The nanobody in this study covered a helical surface of FliS, a flagellar secretion chaperone from Clostridia. Aspartates and glutamates were scattered across that surface, with alanines, larger hydrophobic side chains and an occasional arginine among them. All structures and outcomes described here were computed, and none was measured.

Target sequence: MADVNPYQAYLQNTVMMANHKELPALLYDGVLKFLGRAQKAIEAGEVPAAHEALIRAQEIINHLHATLDRNYEISADLAAIYEYCLRRLAEANLKKDAAIVAEVAELIKDLASTWRQAMARVGTNGAASGGS

Starting nanobody: QVQLQESGGGLVQAGGSLRLSCAVSGITVSTYRMYWYRQAPGKQRELVAIIFLEGSTNYADSAKGRFTISRDNTKNTVYLQMDNLKPEDTAVYYCNAKRRGVSYWGQGTQVTVSS

A model of the two together, with the target as the first chain:
């Protein structure tokens, strides 16, 4: 049986600001951009470029982690996922291991997709001009 | 067909232990993030533990030091070892598998801890 979508509850109560509801999805896209750059740089043997791209991705994930509202249970899941991603990307950077970068990229794609689905539902409740 | 079947719940005295099992068919547990959640009467469902694809784990503060999530890939099964149980651990415990765009839930198993 379907339970209430925890991302939707989170958005309705803690993240929904007039100008900020799209921000987490945009940040996920930024992570994916830098992870893609890192994968290409690792495959090309371009160590400084791989390093910089991985650092940029980790900085975005650190921001996502730091801005979580810890009063909601979904925040514990997101925090654990962000902590995992940071750990794995540090390992990928040390080893220059593109497979680890790909693993983290898949996880971030999952989060971005889930977030956009939840945002679409909340947006239709508050849409003024696009209501049908 | 994907199925997650929890077992191992029951009634236990405070301070006791239980081991929950989540037998999984239709997917390979090592390719999913595997979770335990719980929901007490009148409360929201809360995360208890995660085991990630590479085997590292994460725990809610209420579970740290007392609960251990583990995975047996040959049996396609996830476990939650619960030690030093307290009455506030009383809840229905759910197994959950998540991967890109997919979330599968078990039916839950009741854990009741008497004082």
């Amino acid at each position: 049986m379907a339970d209430v979508n925890p991302y939707q509850a989170y958005l309705q109560n803690t993240v929904m600001m007039a100008n900020h509801k799209e921000l987490p999805a945009l940040l996920y896209d930024g992570v994916l951009k830098f992870l893609g750059r890192a994968q290409k740089a690792i495959e090309a043997g371009e160590v400084p470029a791989a390093h910089e791209a991985l650092i940029r991705a980790q900085e975005i994930i650190n921001h996502l982690h730091a801005t979580l509202d810890r009063n909601y249970e979904i925040s514990a899941d997101l925090a654990a996922i962000y902590e995992y991603c940071l750990r794995r990307l540090a390992e990928a950077n040390l080893k220059k291991d593109a497979a680890i970068v790909a693993e983290v990229a898949e996880l971030i794609k999952d989060l971005a997709s889930t977030w956009r689905q939840a945002m679409a539902r909340v947006g239709t409740n508050g849409a003024a001009s696009g209501g049908s | 067909q994907v199925q997650l079947q929890e077992s191992g719940g029951g009634l236990v005295q405070a301070g006791g232990s239980l081991r929950l099992s989540c037998a999984v068919s239709g997917i390979t547990v090592s390719t999913y993030r595997m979770y335990w959640y719980r929901q007490a009467p009148g409360k929201q469902r809360e995360l208890v533990a995660i085991i990630f694809l590479e085997g590292s784990t994460n725990y809610a503060d209420s579970a740290k030091g007392r609960f251990t999530i583990s995975r047996d890939n040959t049996k396609n099964t996830v476990y939650l070892q619960m030690d030093n149980l307290k009455p506030e651990d009383t809840a229905v415990y759910y197994c959950n598998a998540k991967r890109r765009g997919v979330s599968y839930w078990g039916q839950g198993t009741q854990v009741t801890v008497s004082s």

Numbering runs sequentially along each chain and follows no antibody scheme. In the starting model, the binder's CDR2 loop lay against one helix, with Phe52, Glu54, Ser56 and Asn58 meeting the target between Ala80 and Arg88. Tyr35 of CDR1 hydrogen-bonded to the target's Asp77, framework Leu47 touched its Ala76, and Arg100 of CDR3 engaged its Glu106 and Asp110. Each mutant was built from the best design so far, the incumbent, and compared with it.

The first mutant, F52W with S56W, was predicted to bind worse. In CDR2, Phe52 had rested on the target's Ala80 and Tyr84, and Ser56 had hydrogen-bonded to its Arg87. Two bulky indole rings may have crowded the loop, but the mutant could not be placed reliably enough to tell.

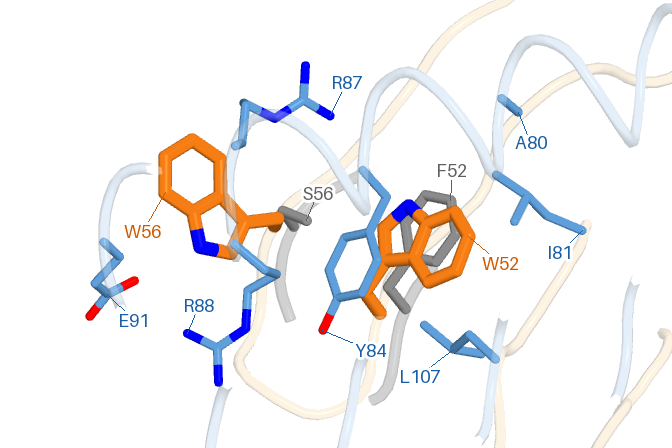
F52W and S56W near the target's Ala80, Tyr84 and Arg87, with old side chains in gray, new ones in orange and target residues in blue. Throughout, dashed lines are the polar contacts of just the one model drawn; the description keeps to bonds found in a majority of the models.

L53I and N58G, also in CDR2, gave worse predicted binding and an uncertain placement. Leu53 had only grazed the target's Glu103, whereas Asn58 had lain against Ala80 and hydrogen-bonded to Glu83. Glycine has no side chain for either task, making it the likelier cause.

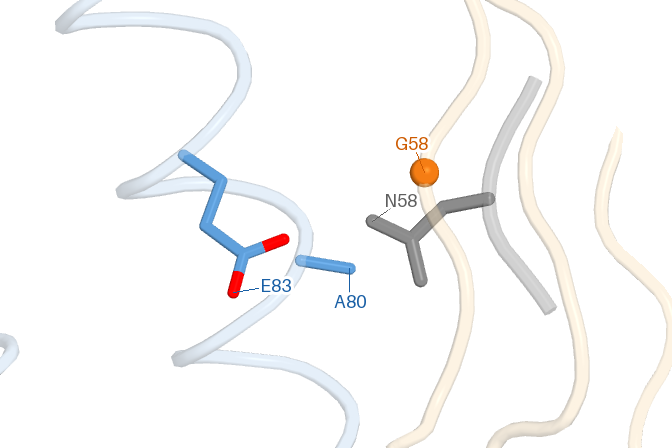
N58G beside the target's Ala80 and Glu83.

With I50N and E54T, the nanobody was again expected to bind worse, and its position was poorly defined. Ile50 had brushed the target's Asp77 and Ala80, while Glu54 had leaned on Tyr84 and Arg88. These contacts did not reveal which CDR2 mutation mattered.

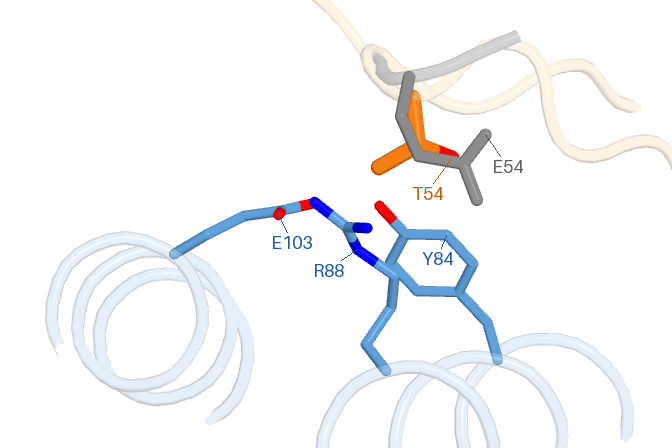
E54T, laid onto the incumbent's pose, with the target's Tyr84, Arg88 and Glu103.

E54K together with N58Y was predicted to bind far better. Lys54 lay against the target's Glu103 instead of Tyr84 and Arg88, plausibly because a positive side chain suited the acidic neighborhood. Tyr58 kept the Ala80 contact and the hydrogen bond to Glu83, and also packed against that glutamate. The binder shifted: Phe52 reached the target's Leu107, Ser56 settled on Tyr84, and the backbone of Thr57 replaced Ser56 in bonding to Arg87. The binder's Leu47 lost its contact, and Arg100 its salt bridge. Both mutations passed into the new incumbent.

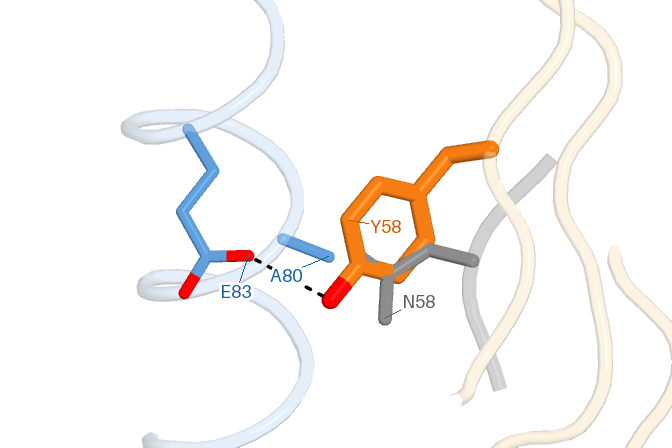
N58Y with the target's Ala80 and Glu83.

T31S in CDR1 and L53P in CDR2 left predicted binding about the same. Neither position touched the target consistently before or after, which probably explained the tolerance. The incumbent was retained.

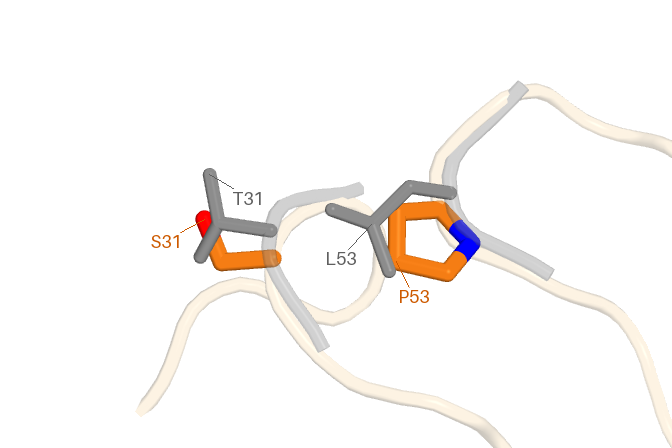
T31S and L53P, with no target residue close enough to be drawn.

The mutant carrying Y35R and F52N was expected to bind far worse, and no dependable complex emerged. Tyr35 had both packed against and hydrogen-bonded to the target's Asp77, and Phe52 had spanned Tyr84 and Leu107. Arginine could in principle pair with an aspartate, but removing two aromatic surfaces at once probably cost more than any such pairing offered.

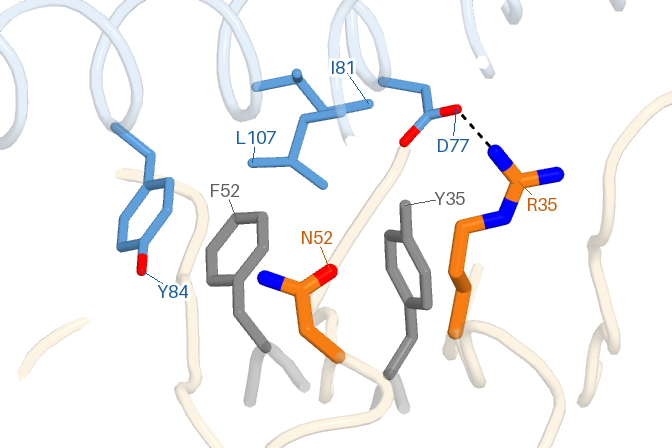
Y35R and F52N near the target's Asp77, Ile81, Tyr84 and Leu107.

For R33L in CDR1 and K98S in CDR3, the prediction was far worse binding, without a reliable placement. Arg33 had done two jobs, packing on the target's Leu107 and forming a salt bridge with Asp110, and leucine could at most do the first. Lys98 had only skimmed Asp77. Losing two positive charges opposite an acidic surface was a plausible explanation.

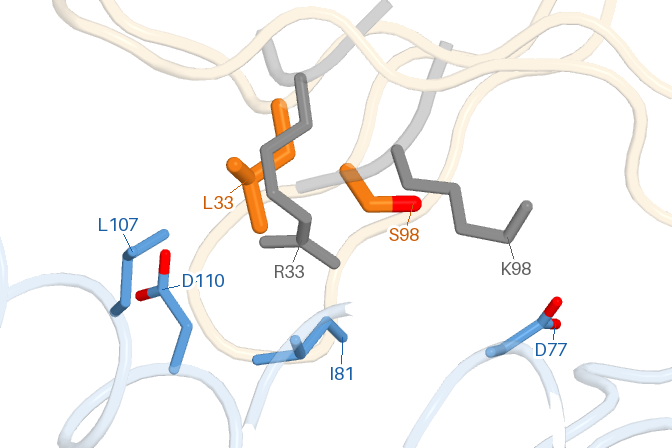
R33L and K98S with the target's Asp77, Ile81, Leu107 and Asp110.

Combining F52V with Y58N, which restored the original asparagine, made the modelled binding far worse and the placement doubtful. Both CDR2 positions exchanged a ring for a smaller side chain. Valine was probably too short to bridge the target's Tyr84 and Leu107, and asparagine offered less surface to Ala80 and Glu83.

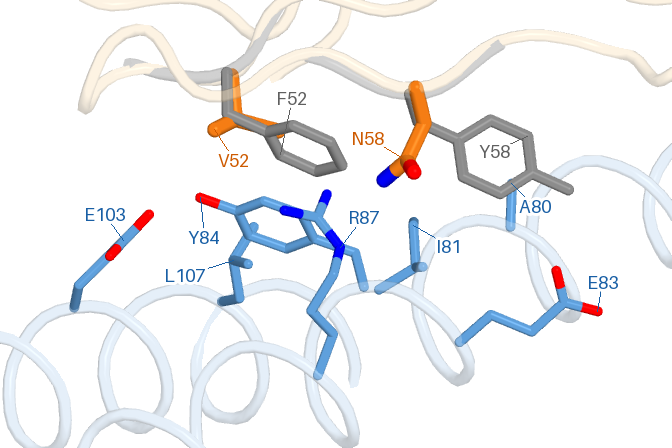
F52V and Y58N, laid onto the incumbent's pose, near the target's Ala80, Glu83, Tyr84 and Leu107.

A mutant with F52M and S103Y was predicted to bind worse. Met52 kept the target's Tyr84 and gained Ile81 but lost Leu107. In CDR3, Tyr103 packed on the target's Pro6, where serine had merely grazed Asp3. The binder also moved, and Ser56 formed a hydrogen bond to the target's Glu103. The flexible methionine may have replaced the flat ring imperfectly, although its effect could not be separated from the tyrosine's.

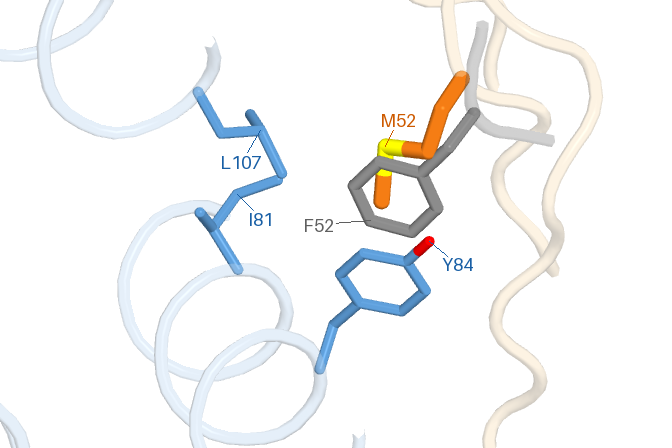
F52M among the target's Ile81, Tyr84 and Leu107.

K54R and S56G yielded a mutant predicted to bind far better. Arg54 still lay on the target's Glu103, and added a salt bridge to Glu106 and a hydrogen bond to the backbone of Ala99. Its guanidinium group, which can donate hydrogen bonds in several directions, appeared to suit this site. Gly56 gave up most of the serine's contact with Tyr84, while the binder's Phe52 gained Ile81. The glycine may have let the loop settle, so credit could not go to arginine alone. This mutant became the incumbent.

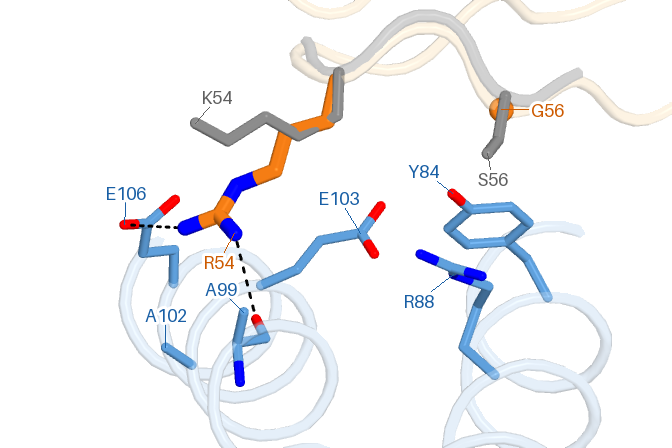
K54R and S56G with the target's Tyr84, Ala99, Glu103 and Glu106.

After T57S and Y58F in CDR2, expected binding was essentially unchanged, and the incumbent stayed. Ser57 made the same backbone hydrogen bond to the target's Arg87 as threonine, and Phe58 covered Ala80 and Glu83 as tyrosine had. The ring at position 58 therefore seemed more important than its hydroxyl.

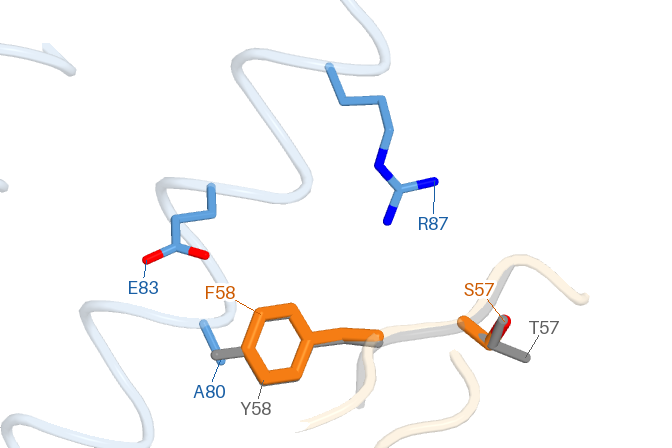
T57S and Y58F beside the target's Ala80, Glu83 and Arg87.

G56L with T57Y was predicted to bind far worse. Leu56 gained packing on the target's Tyr84 and Arg88, and Tyr57 preserved the backbone bond to Arg87. However, the binder shifted, so that Arg54 lost its bonds to the target's Ala99 and Glu106, and Tyr58 its packing on Glu83. The added bulk apparently made local contacts at the expense of more valuable ones nearby.

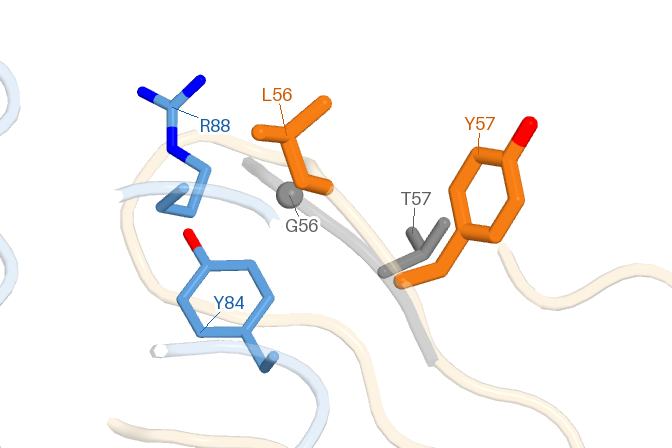
G56L and T57Y near the target's Tyr84 and Arg88.

The pair Y58R and R100W led to far worse modelled binding. Arg58 left the target's Ala80 and Glu83 and only brushed Glu73. In CDR3, Arg100 had made backbone hydrogen bonds to Asp110 and Gln117, whereas Trp100 lay among the target's Tyr7, Leu78, Ile81, Leu111 and Thr114. That hydrophobic packing belonged to a different binding orientation and seemingly did not compensate for the arrangement it replaced.

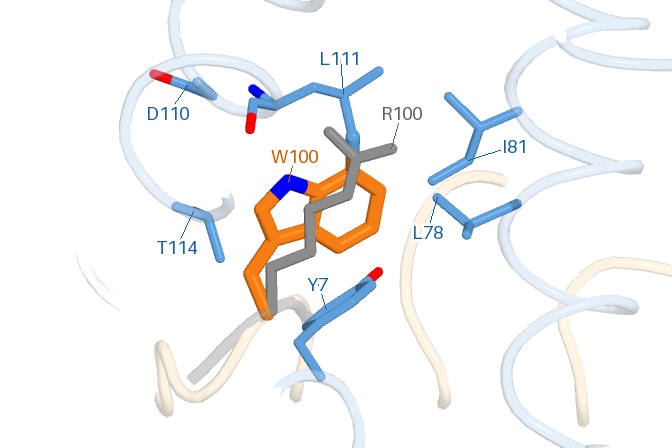
R100W, with the incumbent laid onto the mutant's pose, near the target's Tyr7, Leu78, Ile81, Asp110 and Leu111.

When L53P was paired with S103I, the mutant was predicted to bind better. Neither original side chain had touched the target consistently. Pro53 now grazed the target's Leu107, Ile103 packed on its Pro6, and the binder's Lys98 came to rest on Asp77. Since L53P had appeared in a neutral mutant earlier, the nonpolar contact with proline was the likelier contributor, though it was not tested alone. Both mutations were carried into the new incumbent.

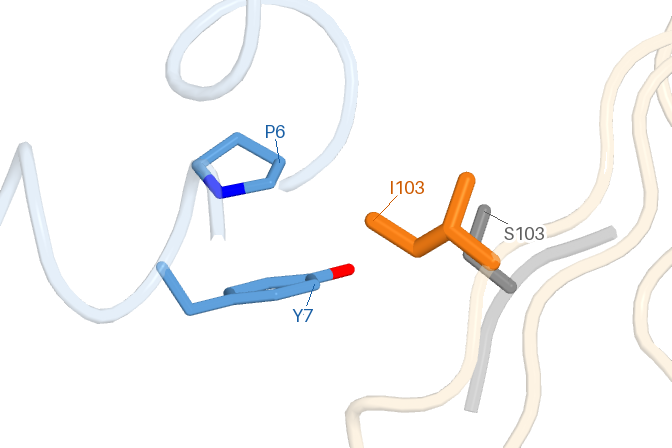
S103I beside the target's Pro6 and Tyr7.

F52Y and Y58I produced far worse predicted binding. Tyr52 retained the target's Ile81, Tyr84 and Leu107 and added a hydrogen bond to the backbone of Ala80. Ile58 packed on Glu83 and Tyr84 but lost Ala80 and the hydrogen bond to Glu83. Either the missing ring at 58 or the cost of burying a hydroxyl at 52 could have been responsible.

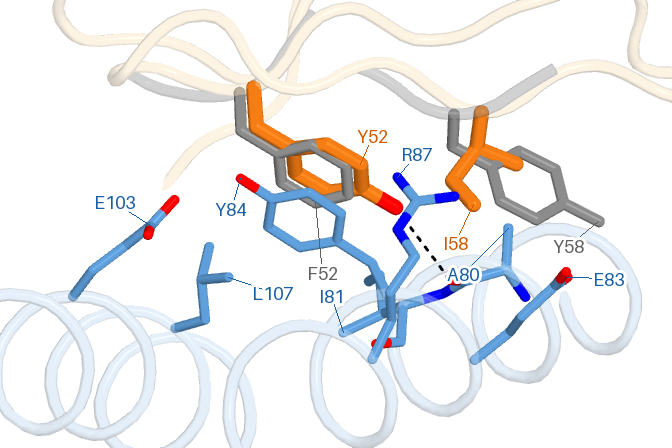
F52Y and Y58I among the target's Ala80, Ile81, Glu83, Tyr84 and Leu107.

With F52E and G101S, the nanobody was expected to bind far worse and could not be positioned with confidence. Glutamate put a charge where phenylalanine had met the target's Ile81, Tyr84 and Leu107, probably a poor exchange on such a nonpolar patch. In CDR3, Gly101 had hydrogen-bonded through its backbone to the target's Thr114, and serine may have disturbed that geometry.

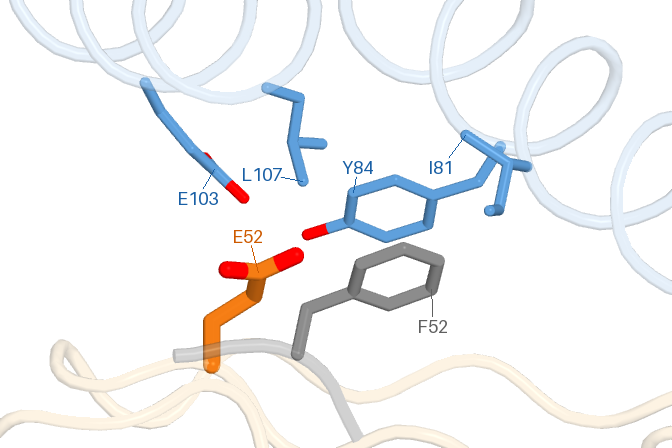
F52E with the target's Ile81, Tyr84, Glu103 and Leu107.

The best design overall thus carried L53P, E54R, S56G, N58Y and S103I. It was predicted to bind far better than the starting nanobody, and its interface was modelled with confidence.

Final nanobody: QVQLQESGGGLVQAGGSLRLSCAVSGITVSTYRMYWYRQAPGKQRELVAIIFPRGGTYYADSAKGRFTISRDNTKNTVYLQMDNLKPEDTAVYYCNAKRRGVIYWGQGTQVTVSS

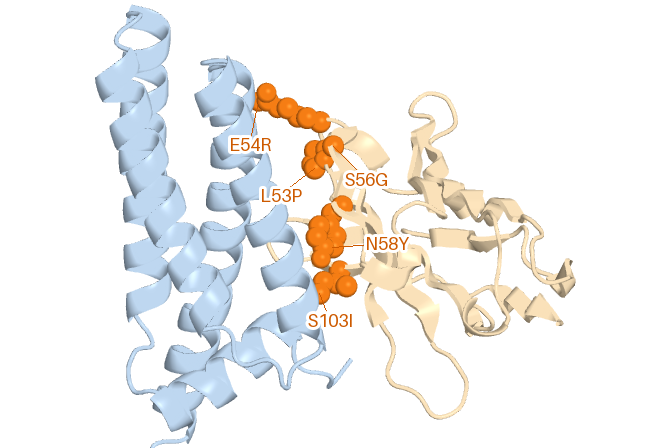
The whole final complex, with the target in pale blue, the binder in pale orange and side chains that differ from the start as orange spheres.

On this target, the predictions favored a hydrophobic center with positive charges around it. The binder's Phe52 covered the target's Ile81, Tyr84 and Leu107, and every mutant that replaced it fared worse, though always with a second mutation present. Position 58 appeared to need an aromatic ring, tyrosine or phenylalanine, over Ala80 and Glu83. Around this center, the binder's Arg54 paired with the target's Glu106, Arg33 with Asp110, framework Arg45 with Glu73, and Lys98 with Asp77, which also held the binder's Tyr35. Backbone hydrogen bonds ran from the binder's Thr57 to Arg87, from Arg100 to Asp110 and Gln117, and from Gly101 to Thr114, while Ile103 supplied a nonpolar contact with the target's Pro6.

The predictions favored keeping position 56 small, and they tolerated change at the peripheral positions 31 and 53. They argued against bulk at 56 and 57, polar or charged replacements at 52, and stripping the positive charges from 33 and 98. Above all, they favored additions that preserved the existing network, since new contacts that displaced it came with worse expected binding once that network was in place.